# Side-chain substitutions in a minibinder against the molecular chaperone Tir

The target is the molecular chaperone Tir from Saprospira.

Target sequence, which may cover a single domain: MNSFEKVKNYLLDMGHEISHESVEDNLFVLNNENQGICNLMLDCEGDVLVMEQHIFDIEEKDAAFLKRLLQINRELIHGAFVLDEEGRRVLFRDTLALENLDRNELESSINAMAIALVEHAEEFMDVAAK

Starting sequence of the 80-residue minibinder: MRRSKEDEEELKEELEEVKQRLKELAEMTEDENDKQKIQFFIILLQVIAKRGNSAGIEKFIKIIKDFIDKVAKKIEKEKR

The two are predicted to dock like this:
Amino acid sequence: MNSFEKVKNYLLDMGHEISHESVEDNLFVLNNENQGICNLMLDCEGDVLVMEQHIFDIEEKDAAFLKRLLQINRELIHGAFVLDEEGRRVLFRDTLALENLDRNELESSINAMAIALVEHAEEFMDVAAK
Amino acid sequence: MRRSKEDEEELKEELEEVKQRLKELAEMTEDENDKQKIQFFIILLQVIAKRGNSAGIEKFIKIIKDFIDKVAKKIEKEKR
Repeated sequence: MNSFEKVKNYLLDMGHEISHESVEDNLFVLNNENQGICNLMLDCEGDVLVMEQHIFDIEEKDAAFLKRLLQINRELIHGAFVLDEEGRRVLFRDTLALENLDRNELESSINAMAIALVEHAEEFMDVAAK
Repeated sequence: MRRSKEDEEELKEELEEVKQRLKELAEMTEDENDKQKIQFFIILLQVIAKRGNSAGIEKFIKIIKDFIDKVAKKIEKEKR
């Protein structure tokens, strides 16, 4: 069983709706409003599953807020809030080894994003509203 | 203090009204930064509605309503 089919079966078993899939690109895109999932990318190419979602943009690179992101990341069990290459987009990103990946590990990574968003929603909303 | 069932249903209705208004503004605004903020607020509203308590939800609705007013005024000025 290839990794793409394994991940697809896990996602369907979890009840996720796959809004886009490409066997050629080894890619899934998920949307689930109830869990804060908006265009969550799962890239299964190679030996690693990359999970990534754009959270919000920052116009000004406030050093205090960037420090807060690093502190928040220390508290996360899975994944991290990162910046894109230009430093303008805050992304949630996790990577998982595809070999022996099980359902619980994938589910925990996806849930960690929702949990982190709830826990830090007020702070993120204040930054985004400026 | 525990909220009544009627209060909880009113809060859910307010949440849906705010979410719908955000979607309308996203289609009307020409400011890409506002579009991105709107998308983010919709995401947060859904996550907070499922996992948050009533007091937290009321606070977020107020913040988002203030943002909605700012964007609506910006769109009105752009029409001139």

All structures and all effects on binding described here are computed predictions rather than measurements.

## 1. F60H

The variant F60H, in helix 3 of the binder, ranks about level with the starting design, which remains the template. Phe60 lies against the target's Ala121, Glu122 and Met125, and the more polar histidine ring keeps only the contacts with Glu122 and Met125. Binder Gln36 also loses its hydrogen bonds to the target backbone at Ile55 and Asp57, with little apparent consequence.

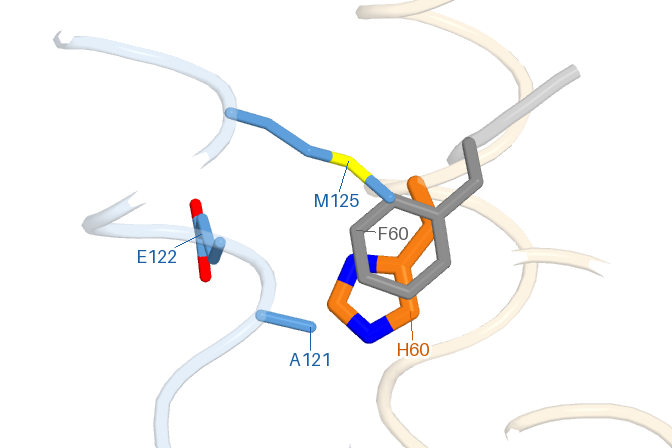
F60H beside target Ala121, Glu122 and Met125, with the old side chain in gray, the new one in orange and the target's residues in blue. In every panel, a dashed line is a polar contact in that particular model; the text follows the consensus of the predictions, so the two can differ.

## 2. V47L

With V47L in helix 2, predicted affinity rises. Val47 reaches only Val118 of the target, whereas leucine also meets Ala114 and Leu117 on the same helix and Gln35 and Gly36 in a loop. The extra carbon probably lets it fill the space between these two elements. Binder Ile42 gains a contact with target Glu33 as well, and the variant becomes the template.

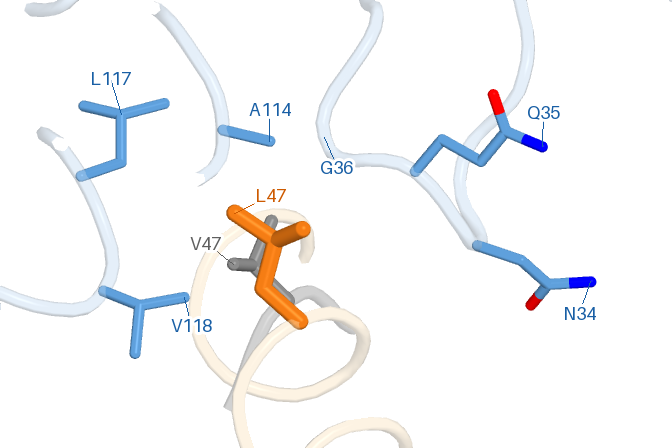
V47L among target Asn34, Gln35, Gly36, Ala114, Leu117 and Val118.

## 3. I48V

Shortening the next residue through I48V leaves predicted affinity essentially unchanged, and the template is kept. Isoleucine and valine both merely graze target Ala121, so there is little contact to lose. Elsewhere, binder Lys50 gains a hydrogen bond to the backbone of target Asn34, while binder Lys37 loses its hold on target Ala128.

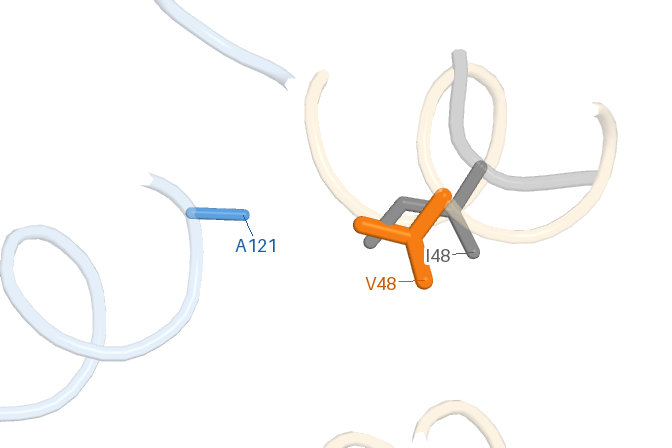
I48V next to target Ala121.

## 4. I64S

The helix 3 substitution I64S is expected neither to help nor to hurt, and it is not retained. Ile64 rests on target Met125, which the small, polar serine scarcely reaches. Target Glu33 also loses its salt bridge with binder Lys19 and its contact with binder Ile42. These interactions appear to be secondary.

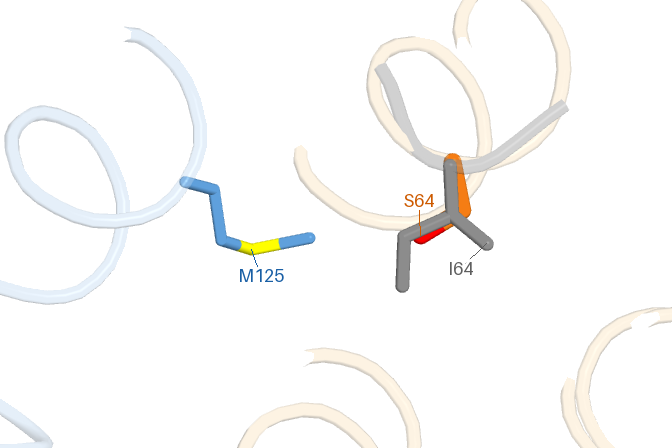
I64S next to target Met125.

## 5. N33D

N33D, in helix 2, ranks about the same as the template, which stays in place. Asn33 only brushes the target's Asp57 and Glu59, and aspartate brings a negative charge close to both. Repulsion might be anticipated, but the site may be exposed enough for water to screen the charges.

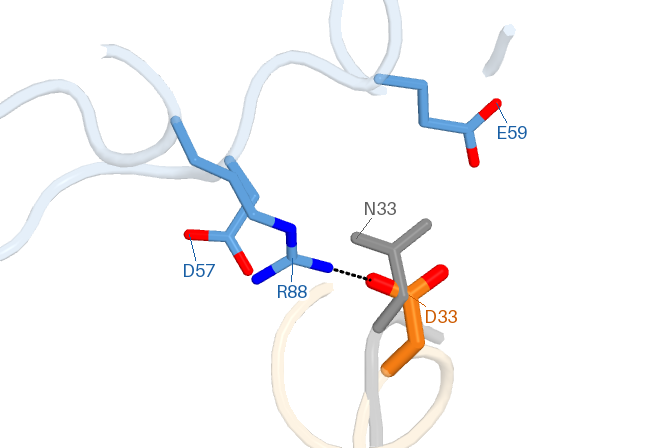
N33D with target Asp57, Glu59 and Arg88.

## 6. Q36T/F40W

The double variant Q36T/F40W, in helix 2, is a far poorer predicted binder and is discarded. In the template, Gln36 touches target His54, while Phe40 sits among the target's Ile55, Phe56, Phe124 and Ala128, a hydrophobic site between a strand and a helix. The variant cannot be placed reliably on the target, so its contacts are unknown. Tryptophan may be too bulky for the site, and threonine is less suited to a helix than glutamine, but their effects cannot be separated.

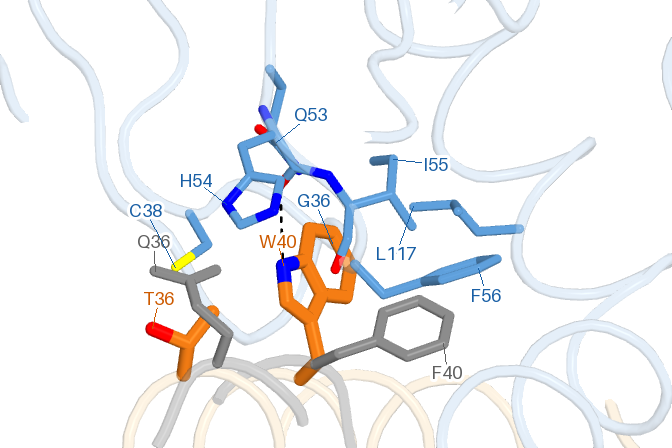
Q36T/F40W with target Gly36, Cys38, Gln53, His54, Ile55, Phe56 and Leu117.

## 7. I42V

Predicted affinity hardly moves with I42V in helix 2, so the template is unchanged. Valine lies against target Glu33 just as isoleucine does. The missing methyl group presumably offers little to this charged loop residue.

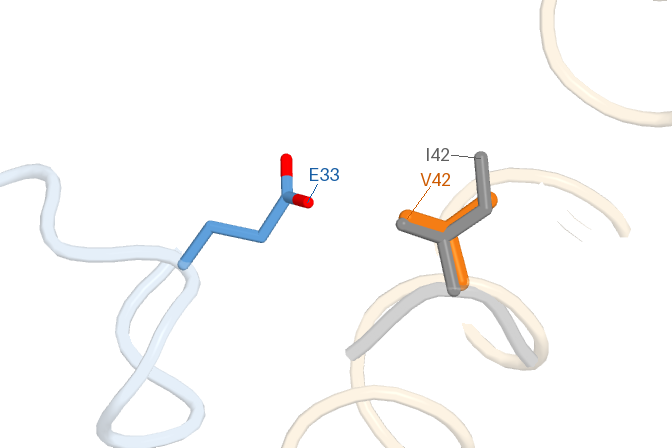
I42V beside target Glu33.

## 8. Q39I

The variant Q39I, also in helix 2, ranks alongside the template and is not carried forward. Gln39 leans on Cys38 in a target strand, and the shorter, branched isoleucine makes only a glancing contact there. Its more hydrophobic surface probably goes unused because it does not settle against the target.

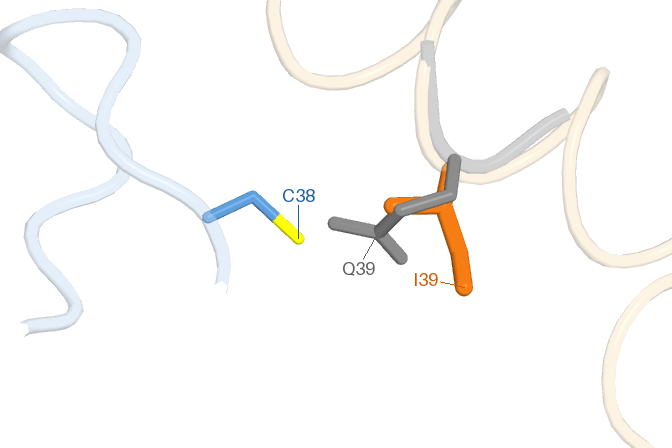
Q39I beside target Cys38.

## 9. F40K/I48Y

With F40K/I48Y in helix 2, predicted affinity falls steeply, and the template stands. No dependable binding arrangement emerges for this variant. Lysine would put a charge where Phe40 meets the target's hydrophobic Ile55, Phe56, Phe124 and Ala128, and tyrosine would add bulk where Ile48 just reaches target Ala121. Losing the phenyl ring is a plausible cause, although either substitution could be responsible.

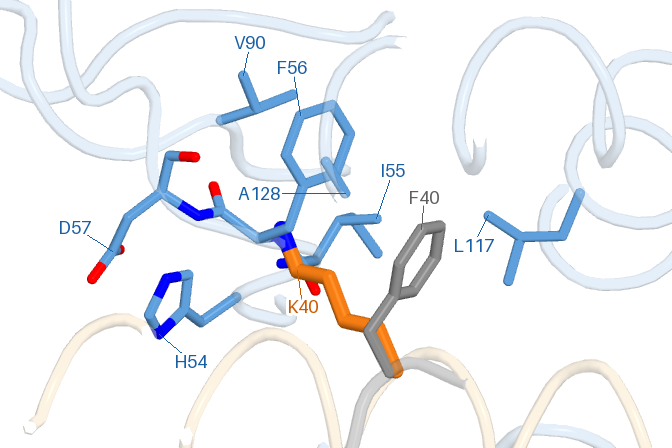
F40K, with the variant laid onto the template's pose, near target His54, Ile55, Phe56, Asp57, Val90, Leu117 and Ala128.

## 10. L47N

The single substitution L47N is expected to hurt severely and is rejected. Leu47 bridges the target's Gln35 and Gly36 and its helical residues Ala114, Leu117 and Val118; with asparagine, the binder's position becomes uncertain. The two side chains are similar in shape, so polarity is the likely problem. An amide would have to shed water to enter a largely nonpolar site, which also fits the acceptance of valine in the starting design.

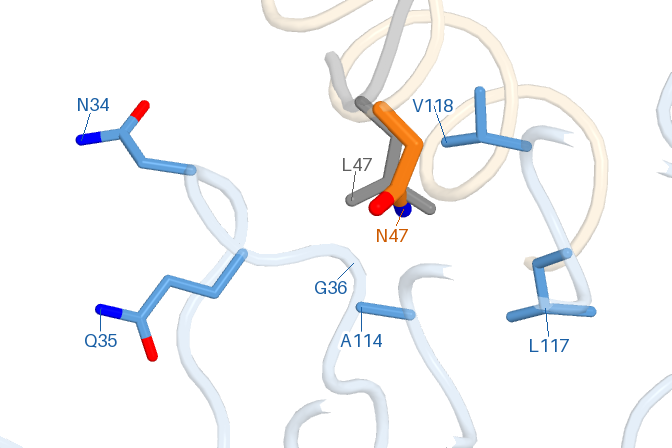
L47N with target Asn34, Gln35, Gly36, Ala114, Leu117 and Val118.

## 11. F40P

F40P ranks far lower than the template and is dropped. Its modelled complex is too uncertain for contacts to be assigned. Proline removes the ring that lies against target Ile55, Phe56, Phe124 and Ala128, and it cannot donate the backbone hydrogen bond that a regular helix requires. Position 40 is thus sensitive on its own, though distortion of helix 2 may matter as much as lost contact.

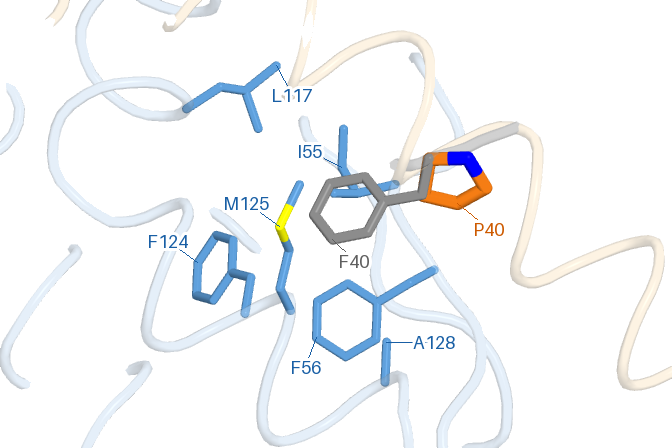
F40P with target Ile55, Phe56, Leu117, Phe124, Met125 and Ala128.

## 12. I42K

The variant I42K is expected to bind about as well as the template, which is retained. Lysine could in principle pair with target Glu33, but it only skims this residue, against which Ile42 rests. Glu33 also loses a salt bridge from binder Lys19 and a hydrogen bond from binder Gln46. Together with I42V, this suggests that little depends on contacts with Glu33.

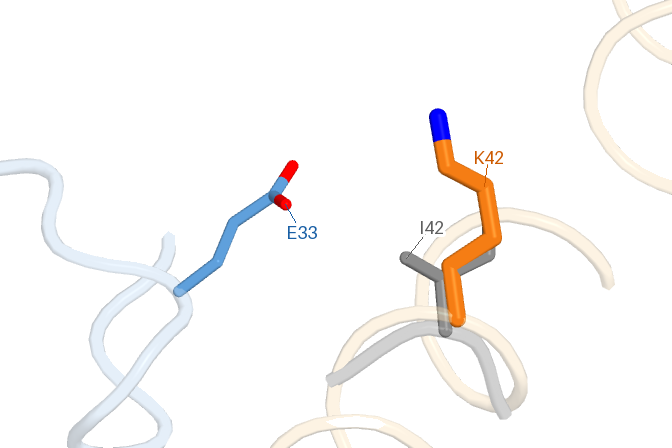
I42K beside target Glu33.

## 13. F60I

F60I gives a better predicted binder and becomes the template. In the preceding template, Phe60 contacts only target Met125, whereas isoleucine also engages Ala121 and Glu122. Binder Ile63 newly reaches target Asp126, so the smaller side chain may let helix 3 sit more comfortably against the target helix. The gain comes despite lost hydrogen bonds from binder Lys37 to the backbone of target Ala128 and from binder Gln46 to target Glu33.

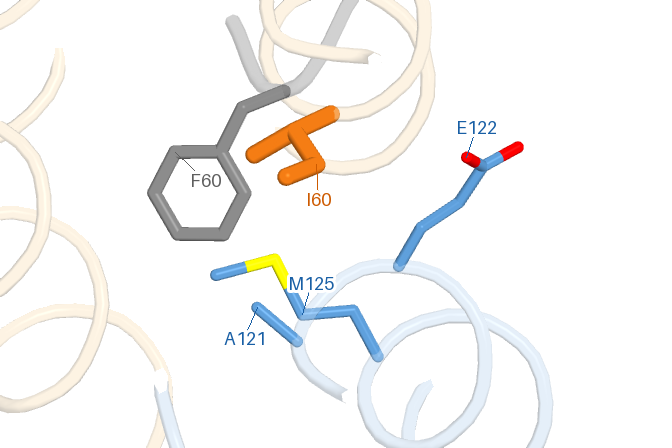
F60I with target Ala121, Glu122 and Met125.

## 14. K37R/I60G

The pair K37R/I60G, spanning helices 2 and 3, ranks higher, and both substitutions pass into the template. Arg37 keeps the lysine's hydrogen bond to the backbone of target Lys130 and adds one to that of Ala128. Gly60 gives up the isoleucine's contacts with target Ala121 and Glu122 and hardly reaches Met125, while binder Phe67 now meets target Ala129. The new hydrogen bond may outweigh the loss at position 60, or glycine may allow helix 3 to resettle; neither substitution can be credited alone.

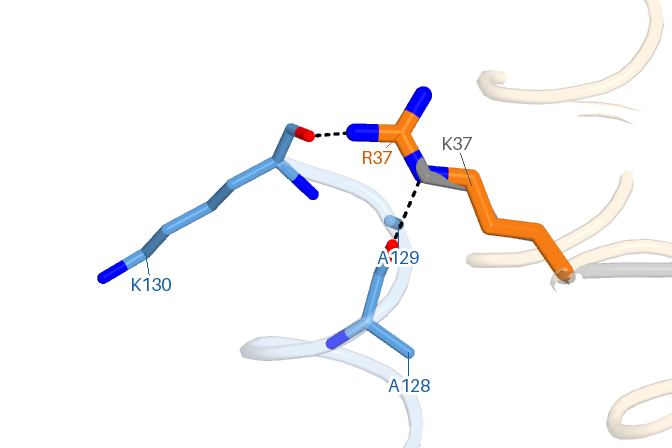
K37R with target Ala128, Ala129 and Lys130.

## 15. R37N

Predicted affinity rises with R37N, which is carried forward. Arginine bonds to the target backbone at Ala128 and Lys130, whereas asparagine keeps Ala128 and exchanges Lys130 for the backbone of Asp57. The short amide thus links the target's last helix to its strand, and it may draw helix 2 closer. Consistent with this, binder Asn33 comes to rest on target Asp57, and binder Gln36 gains a hydrogen bond to the backbone of target His54.

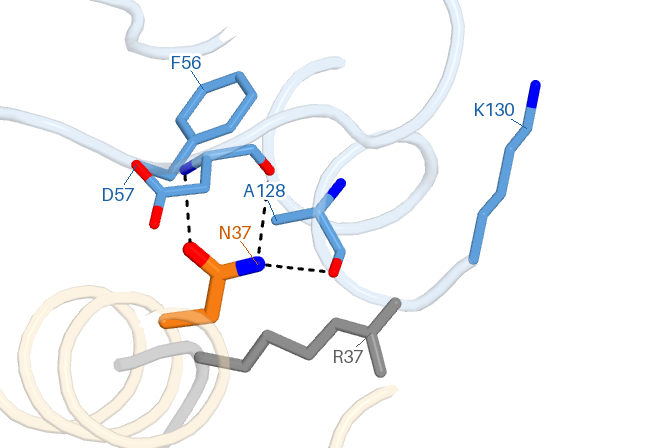
R37N with target Phe56, Asp57, Ala128 and Lys130.

## 16. L44M

The helix 2 variant L44M is expected to be a stronger binder and takes over as the template. Methionine touches the same target residues as leucine, namely Leu117, Ala121 and Met125, so its own contacts do not explain the gain. Its flexible, unbranched chain may allow its neighbours to adjust. Binder Asn37, Phe40 and Ile42 gain contacts with target Asp57, Met125 and Glu33, respectively, while binder Ile43 leaves target Glu33 and binder Leu47 leaves target Ala114.

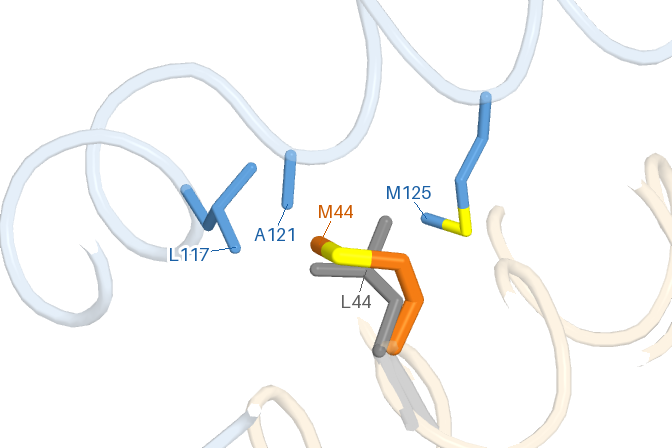
L44M among target Leu117, Ala121 and Met125.

## 17. Q36N

Q36N makes no clear difference to predicted affinity and is not adopted. Gln36 forms hydrogen bonds with the side chain of target His54 and the backbone of His54 and Ile55, and it lies along His54, Phe56 and Asp57. The shorter asparagine still touches His54 and Asp57 but bonds to Asp57 instead, which may compensate. Binder Ile43 regains target Glu33, and binder Asn37 loses contact with target Phe56.

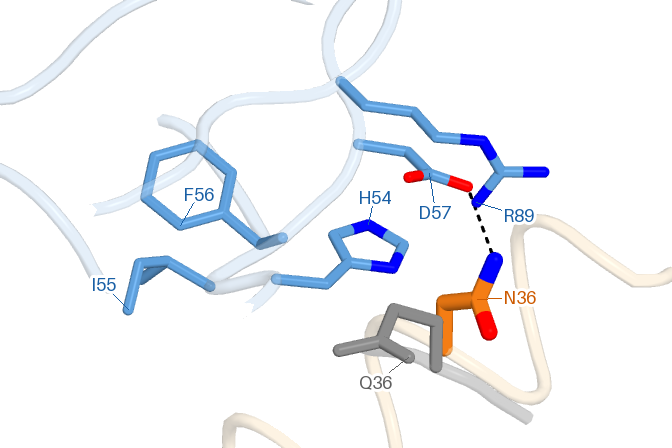
Q36N with target His54, Ile55, Phe56, Asp57 and Arg89.

## 18. R51N

The helix 2 substitution R51N ranks about equal to the template, which is kept. Arg51 lies on target Val118, bonds to its backbone and forms a salt bridge with target Glu122; asparagine retains only the packing against Val118. Binder Lys50 also loses its bond to the backbone of target Asn34, and binder Lys59 its contact with Glu122. These interactions seem to add little, perhaps because water competes for the polar groups.

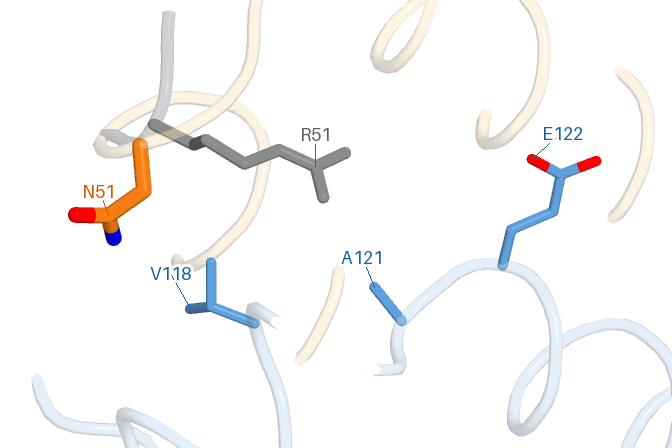
R51N with target Val118, Ala121 and Glu122.

## 19. G60N

The variant G60N is expected to be a weaker binder, so the template keeps glycine. Asparagine makes fuller contact with target Met125, but binder Lys50 and Arg51 lose their hydrogen bonds to the target backbone at Asn34 and Val118. R51N loses the same bonds without penalty, so they are unlikely to be the whole explanation. Placing an amide against Met125 may be costly in this template, although the neutral result for histidine in the starting design argues against a general rule about polarity.

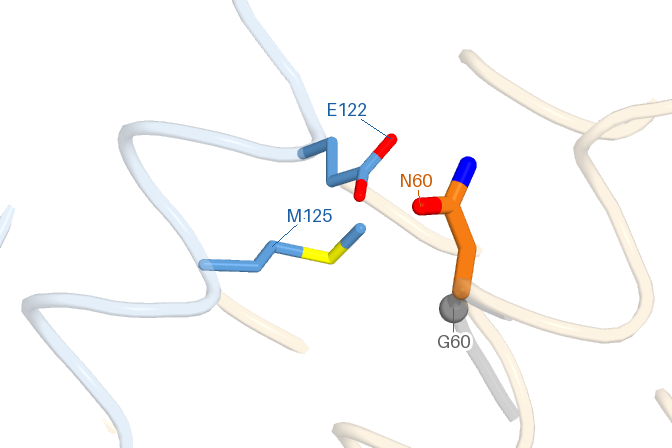
G60N beside target Glu122 and Met125.

## The final design and what the target favours

The best design is the template established by variant 16. It carries K37N/L44M/V47L/F60G relative to the starting design, ranks far higher than that design and has a confidently predicted interface.

Final sequence: MRRSKEDEEELKEELEEVKQRLKELAEMTEDENDKQNIQFFIIMLQLIAKRGNSAGIEKGIKIIKDFIDKVAKKIEKEKR

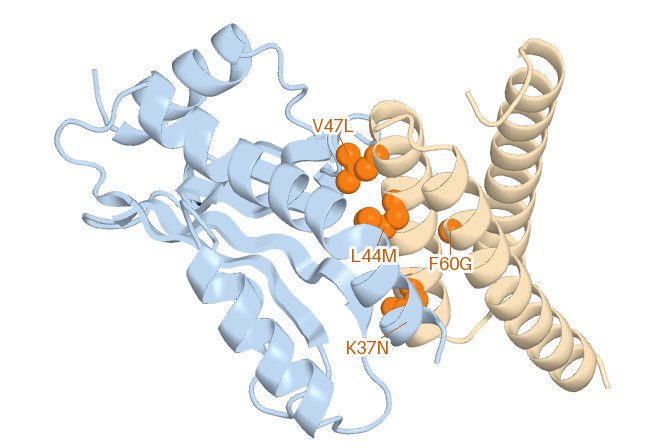
The whole final complex, with the target in pale blue, the binder in pale orange and the side chains that differ from the start as orange spheres.

The predictions favour a binder whose helix 2 presents a continuous hydrophobic face. Phe40 occupies the site formed by target Ile55, Phe56, Phe124, Met125 and Ala128. Methionine is preferred to leucine at position 44, against target Leu117, Ala121 and Met125, and leucine is preferred to valine at position 47, between the target's Gly36 loop and Val118. Binder Phe41 and Ile43 extend this face, although their importance is untested.

Beside these residues, the predictions favour neutral amides that can form hydrogen bonds with the target. Asparagine is the best residue tried at binder position 37, where it links the backbones of target Asp57 and Ala128, and either glutamine or asparagine serves at position 36. In helix 3, position 60 appears to suit a nonpolar residue smaller than phenylalanine: isoleucine outranks phenylalanine and glycine outranks asparagine, though glycine and isoleucine are never compared in isolation.

The substitutions tried at binder positions 33, 39, 42, 51 and 64, and valine at 48, leave predicted affinity much the same. The changes to avoid, according to the predictions, are a polar residue at 47, proline at 40 and, less severely, asparagine at 60. Tryptophan and lysine at 40 are also suspect, with the reservation that each is seen only alongside a second substitution.